# Changing a nanobody against a Brevibacterium sediminis transcriptional regulator

The target, a transcriptional regulator from Brevibacterium sediminis (possibly one domain of it): MIHSSIRLQVRAVLVASASPVRFSKVQTALGITDSHLSKNVGVLLDAGYADQSKHSAQEGARSHSVTMLALTSEGRTAYRGHAAWLEHLTRARAQS

The starting nanobody: EVQLVESGGGLVQAGGSLRLSCVASGITESRIVMAWYRQPPGNERDWVATIVGSLTFYADSVKGRFTVSRDNAKNTLYLQMNSLEPEDTATYYCWDYIEDIWGQGTLVTVSS

In silico complex, binder last:
């Protein structure tokens, strides 16, 4: 059984985006909690595979902080090699 | 304007199968990331499965029983549900990453 890690899932979603993505959108894409995503993003940040930034967003009269996530170039390169291998495995199993 | 329409829900006995469809209309861009969620009666919306390109990810509760797939030519996302259990009773929603929109849902009822 191939174990799929949350960090692989986060990288897959971020690679699919051309630009930085709201933290909450990644949560919706993967159905994971704030704390689980935060822990896994932290690992990616520490490894140099991701960046995070906070931006102000205006909704009506209220301003609030929005966390944006993106992969670094190193993170995208590492993911593409791993994803190609996983896609091969998925295709092979579907044909069996 | 982009819209998502789910279909294929219904009443089924435990152990049975259903296939749900989610048709995306009003679009010209490929939908690389899409997801299925479900909302059991009186409960919050729970994540079921996500497709990213050709990769698929599943909640532990459905792994091995549910399969997400898509037909890009028809702009349709599918959820094949096998070995259904009463706990799978919920309204099932599809979600599109690019537009960040939800369909209106299709009800699945699994009786014992």
């Amino acid at each position: 059984m191939i174990h799929s890690s949350i960090r692989l899932q986060v990288r897959a979603v971020l690679v699919a985006s051309a630009s930085p993505v709201r933290f909450s959108k990644v949560q919706t894409a993967l159905g994971i909690t704030d704390s689980h995503l935060s822990k896994n993003v932290g690992v990616l940040l520490d490894a140099g595979y991701a960046d995070q930034s906070k931006h102000s967003a205006q909704e009506g009269a209220r301003s609030h902080s929005v966390t944006m996530l993106a992969l670094t170039s190193e993170g995208r390169t590492a993911y593409r090699g791993h994803a190609a291998w996983l896609e091969h495995l998925t295709r092979a199993r579907a044909q069996s | 304007e982009v819209q998502l329409v789910e279909s294929g829900g219904g009443l089924v006995q435990a152990g049975g199968s259903l296939r749900l469809s989610c048709v995306a209309s009003g679009i010209t861009e490929s939908r690389i990331v899409m997801a299925w969620y479900r909302q059991p009666p009186g409960n919050e919306r729970d994540w079921v499965a996500t497709i990213v390109g050709s990769l698929t990810f599943y909640a532990d509760s459905v792994k091995g029983r549910f399969t997400v797939s898509r037909d890009n030519a028809k702009n349709t996302l599918y959820l094949q549900m096998n070995s259904l259990e009463p706990e799978d009773t919920a309204t099932y929603y599809c979600w599109d990453y690019i537009e960040d929109i939800w369909g209106q849902g299709t009800l699945v009822t699994v009786s014992s």

The site centers on the target's helical residues Q9, A12, V13, K25, T28, A29 and L30, with loop residues S17 and G31 alongside. The binder meets it with CDR2, CDR3 and framework residues Y37, W47 and W102. Numbering is sequential along each chain and follows no antibody scheme.

All structures and binding effects here are model predictions, and experiments might show otherwise. Each trial alters the current lead, initially the starting nanobody, and is compared with it.

## L55K and W95Q

Do L55K and W95Q together hurt binding?

Yes, predicted binding falls sharply. In the current lead, the binder's L55 (CDR2) rests against target L86, and W95 (CDR3) covers target K25, T28 and A29. Both become polar, and no reliable pose emerges. Lost nonpolar packing is a plausible cause, but this trial cannot assign it to either change.

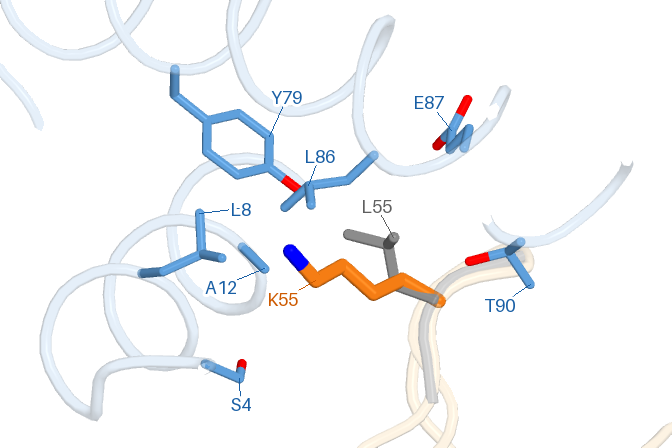
L55K laid onto the earlier design's pose near target A12, Y79 and L86, with the old side chain gray, the new one orange and target residues blue. In every panel, a dashed line is a polar contact in that particular model; only those that persist from model to model count as bonds in the text.

## L55N

Weaker or stronger: the binder with L55N?

Neither, by prediction. The polar asparagine gives up target L86 and only grazes A12 and Y79, which suggests that leucine's contact contributes little. The current lead stays.

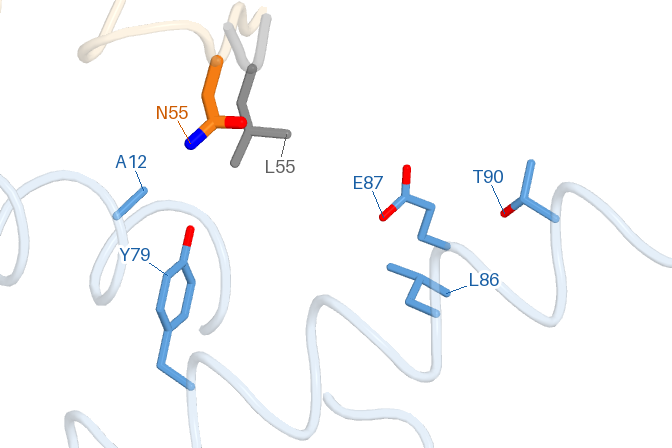
L55N with target A12, Y79 and L86.

## Y97F and E99L

What is the expected outcome of Y97F with E99L?

Probably improved binding, and this variant becomes the current lead. In CDR3, F97 loses tyrosine's hydrogen bond to target S17 but keeps its backbone hydrogen bond to K25 and its packing on V13, K25 and A29. It adds packing against S17 and V21, while binder D100 settles against K25.

Position 99 makes no lasting target contact before or after. Phenylalanine may suit this largely nonpolar patch better, though neither change is tested alone.

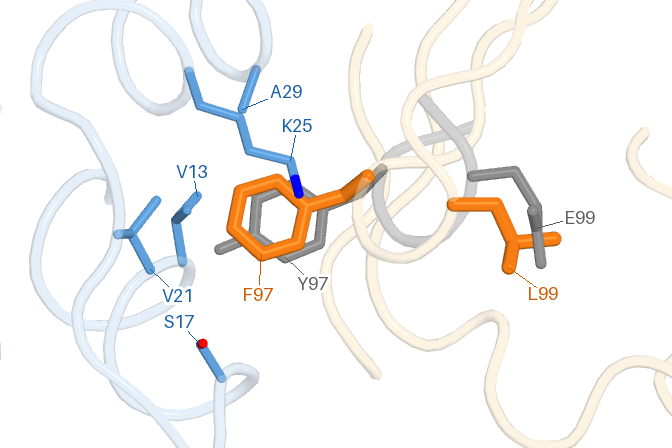
Y97F and E99L with target V13, S17, V21, K25 and A29.

## S54G and L55F

Is the variant with S54G and L55F worth making for tighter binding?

Probably not, as predicted binding looks unchanged. CDR2 position 54 has no stable target contact as serine or glycine. L55 only brushes target A12 and Y79 in the current lead, whereas F55 reaches L86, without evident benefit. Neither change is kept.

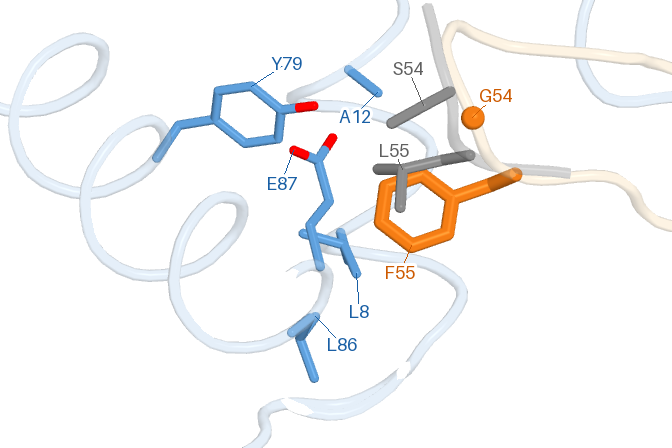
L55F and S54G with target A12, Y79 and L86.

## A35Y

Evaluate A35Y: better binder, worse binder or equivalent?

A much worse binder, by prediction. The small A35 in CDR1 lightly touches target A29, and with tyrosine there the complex has no dependable pose. The ring probably needs more room than this spot offers.

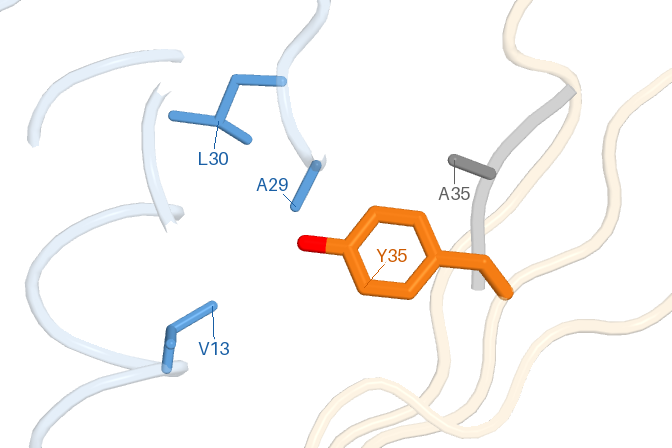
A35Y with target V13, A29 and L30.

## T50Q

Does T50Q hurt binding?

Yes, the predicted loss is large. T50 in CDR2 hydrogen-bonds to the backbone of target A29, while the longer glutamine merely skims Q9, V13, A29 and L30. Binder W47 picks up a hydrogen bond to that backbone and F57 meets target L8, but these do not compensate. Threonine's short reach seems to place its hydroxyl well.

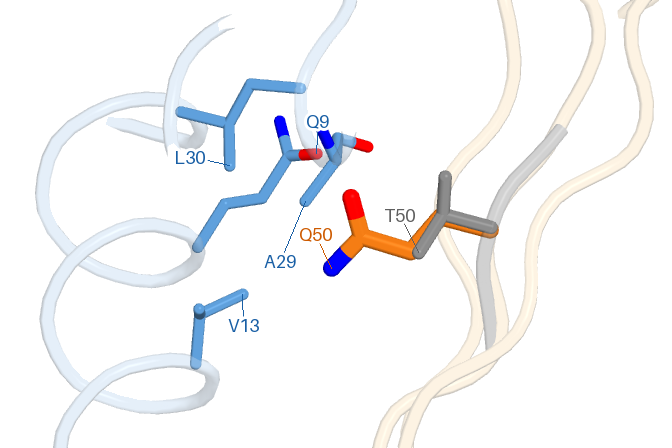
T50Q with target Q9, V13, A29 and L30.

## T50H and D100W

Weaker or stronger: the binder with T50H and D100W?

Predicted to be far weaker, with no credible pose. Bulky rings replace both the threonine bonded to target A29 and the CDR3 aspartate lying against K25. Crowding at position 50 would agree with T50Q, but D100W may also contribute.

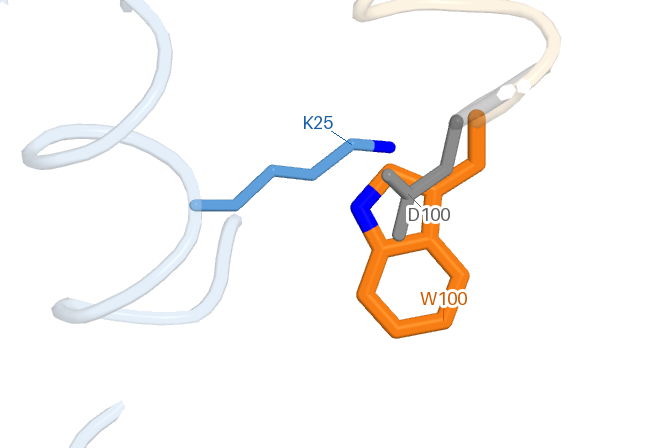
D100W laid onto the earlier design's pose beside target K25.

## V52L

What is the expected outcome of V52L?

Probably unchanged binding. V52 in CDR2 sits against target A12, and leucine extends the contact to V13. This nonpolar helix surface appears to accept a larger side chain without rewarding it, so valine stays.

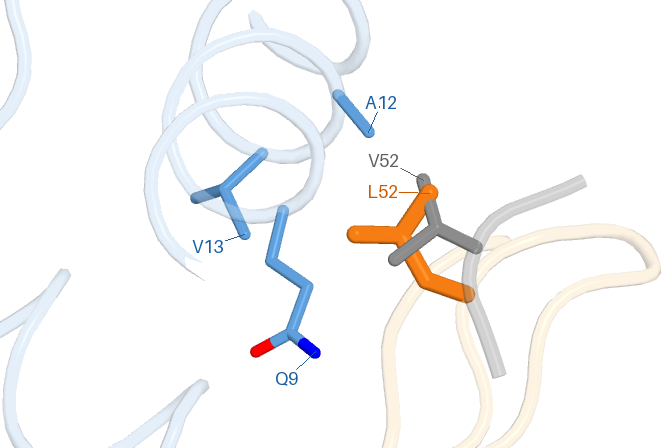
V52L with target Q9, A12 and V13.

## V52I

Is V52I worth making for tighter binding?

Probably not, since computed binding is about the same. Isoleucine also reaches target V13 as well as A12. Valine apparently supplies enough nonpolar surface already and is retained.

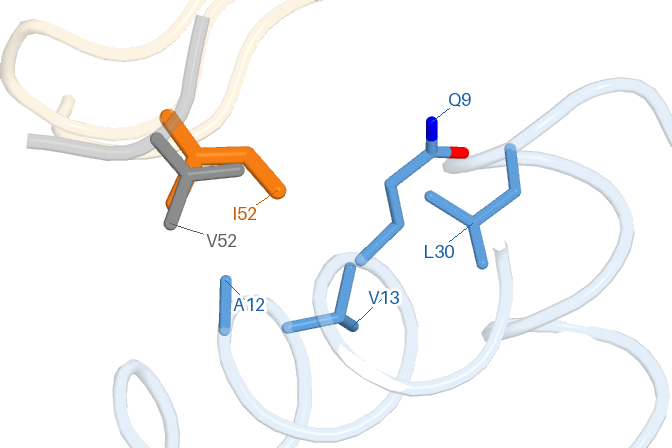
V52I with target A12, V13 and L30.

## I98E

Evaluate I98E: better binder, worse binder or equivalent?

A better binder, by prediction, and the new current lead. I98 in CDR3 has only glancing contact with target A16 and K25, whereas E98 makes a backbone hydrogen bond to K25. A negative charge may be welcome near lysine, but no salt bridge appears, so the contacts leave the side chain's role unexplained.

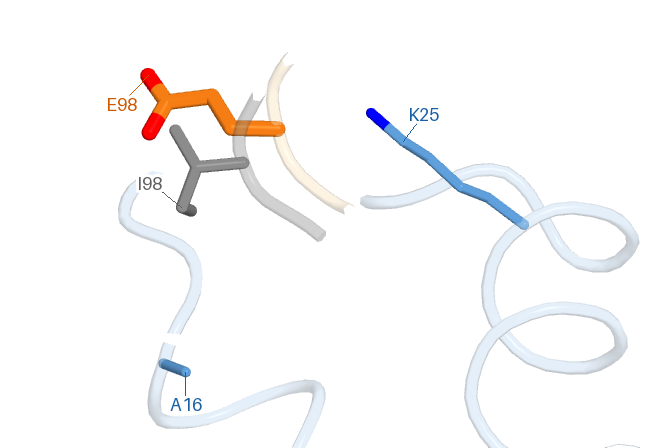
I98E with target A16 and K25.

## F97L

Does F97L hurt binding?

No, predicted binding is essentially unchanged. Leucine keeps the packing on target V21 and the backbone bond to K25, but gives up packing on V13, K25 and A29. Binder W95 and E98 also lose their K25 contacts, while T50 gains packing on A29.

The contacts do not explain why these losses cost so little, though a nonpolar side chain against V21 may suffice. F97 stays.

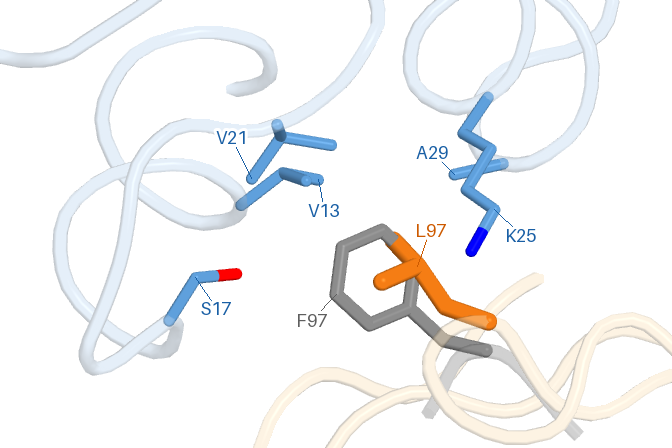
F97L with target V13, V21, K25 and A29.

## F57N

Weaker or stronger: the binder with F57N?

Weaker, in the prediction. F57 in CDR2 lies across target Q9 and A12, while asparagine retains only Q9. The smaller, polar side chain probably covers this helix face less well.

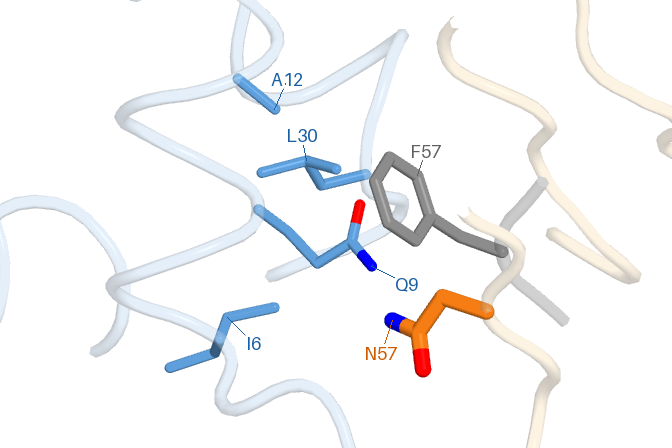
F57N with target Q9 and A12.

## L55R

What is the expected outcome of L55R?

Probably unchanged binding. In place of leucine's faint contact with target A12 and Y79, arginine packs against A83, hydrogen-bonds to its backbone and forms a salt bridge with E87. Such bonds may gain little at an interface edge, where water competes for them. L55 stays.

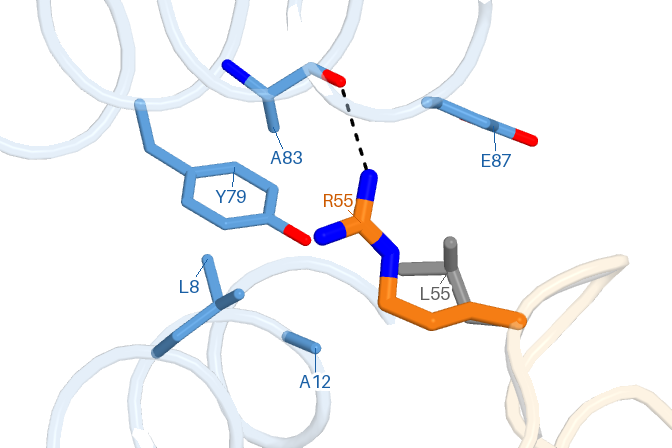
L55R with target A12, Y79, A83 and E87.

## W95F

Is W95F worth making for tighter binding?

No, it is predicted to bind far worse. Tryptophan spans target K25, T28 and A29, but phenylalanine reaches only T28, and binder E98 loses its backbone bond to K25. The larger ring system seems necessary to fill this space. That also makes W95Q the likelier cause of the first trial's loss, since position 55 tolerates varied side chains.

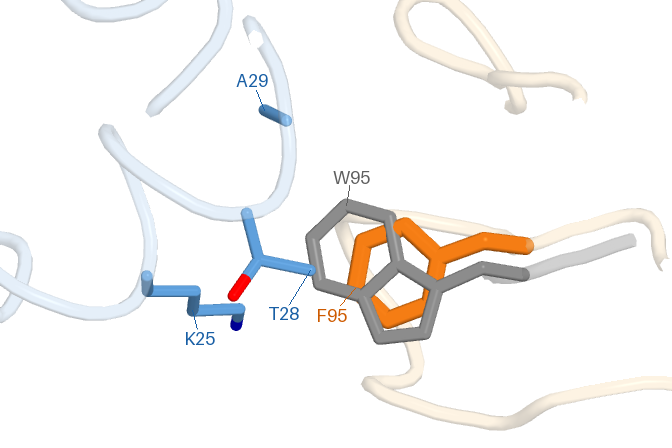
W95F with target K25, T28 and A29.

## F97D

Evaluate F97D: better binder, worse binder or equivalent?

Much worse, by prediction. Aspartate keeps the backbone bond to target K25 and adds a salt bridge, but the packing on V13, V21, K25 and A29 disappears. The pose moves, and binder W95 and E98 lose their K25 contacts. Since F97L loses those last contacts without evident cost, the likelier problem is a charge in the nonpolar patch.

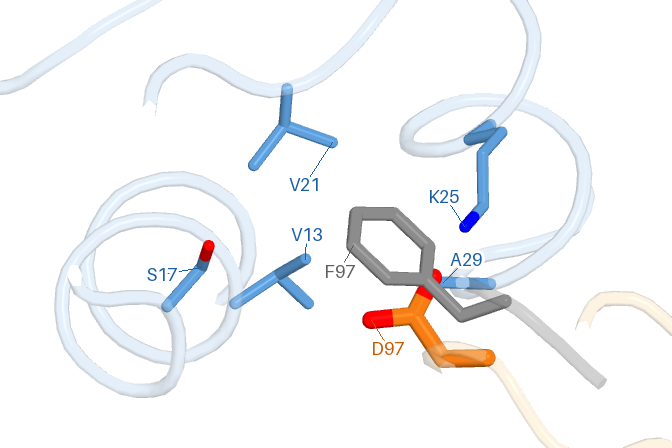
F97D with target V13, V21, K25 and A29.

## V52E

Does V52E hurt binding?

Yes, predicted binding drops steeply, and no trustworthy pose is found. In the current lead, V52 rests on target A12 and V13. Leucine and isoleucine are tolerated here, so the likely trouble is burying a charge against side chains that cannot pair with it.

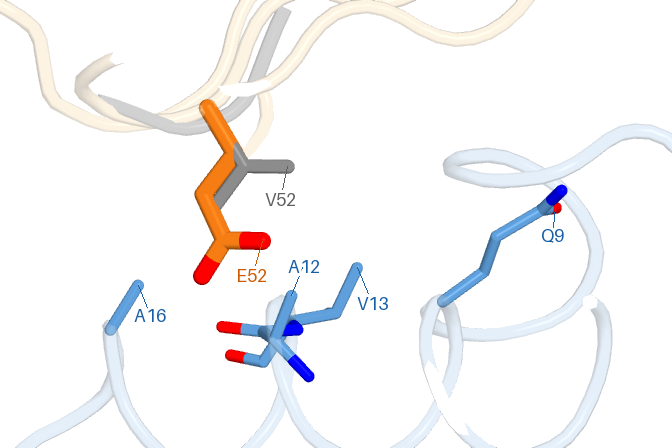
V52E laid onto the earlier design's pose near target A12 and V13.

## The resulting design

The best design overall carries Y97F, I98E and E99L: EVQLVESGGGLVQAGGSLRLSCVASGITESRIVMAWYRQPPGNERDWVATIVGSLTFYADSVKGRFTVSRDNAKNTLYLQMNSLEPEDTATYYCWDFELDIWGQGTLVTVSS

It is predicted to bind far better than the starting nanobody, with moderate confidence in the modelled interface.

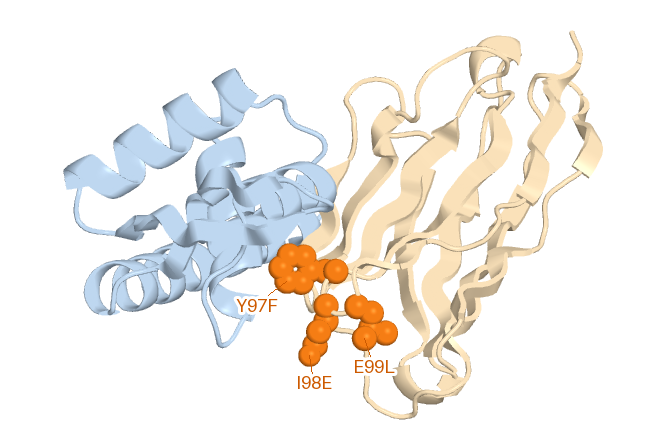
The whole final complex, with the target pale blue, the binder pale orange and side chains that differ from the start as orange spheres.

## What this target wants from a binder

The predictions favor nonpolar cover of the target's helical surface, supported by backbone hydrogen bonds. On the binder, that means tryptophan at 95 over target K25, T28 and A29, and phenylalanine or leucine at 97 against V21. It also means valine, leucine or isoleucine at 52 against A12 and V13, and phenylalanine at 57 over Q9 and A12.

Near target A29, the predictions favor a small alanine at binder position 35 and the hydrogen-bonding threonine at 50. Beside K25, they prefer glutamate to isoleucine at 98. Framework residues Y37 and W102 contact target T28, and W47 contacts L30 and G31, but their importance is untested. Position 55 is permissive and offers no evident gain.

The changes to avoid, by these predictions, are larger side chains at 35 or 50, smaller ones at 57 or 95, and negative charges at 52 or 97, even when a salt bridge can form.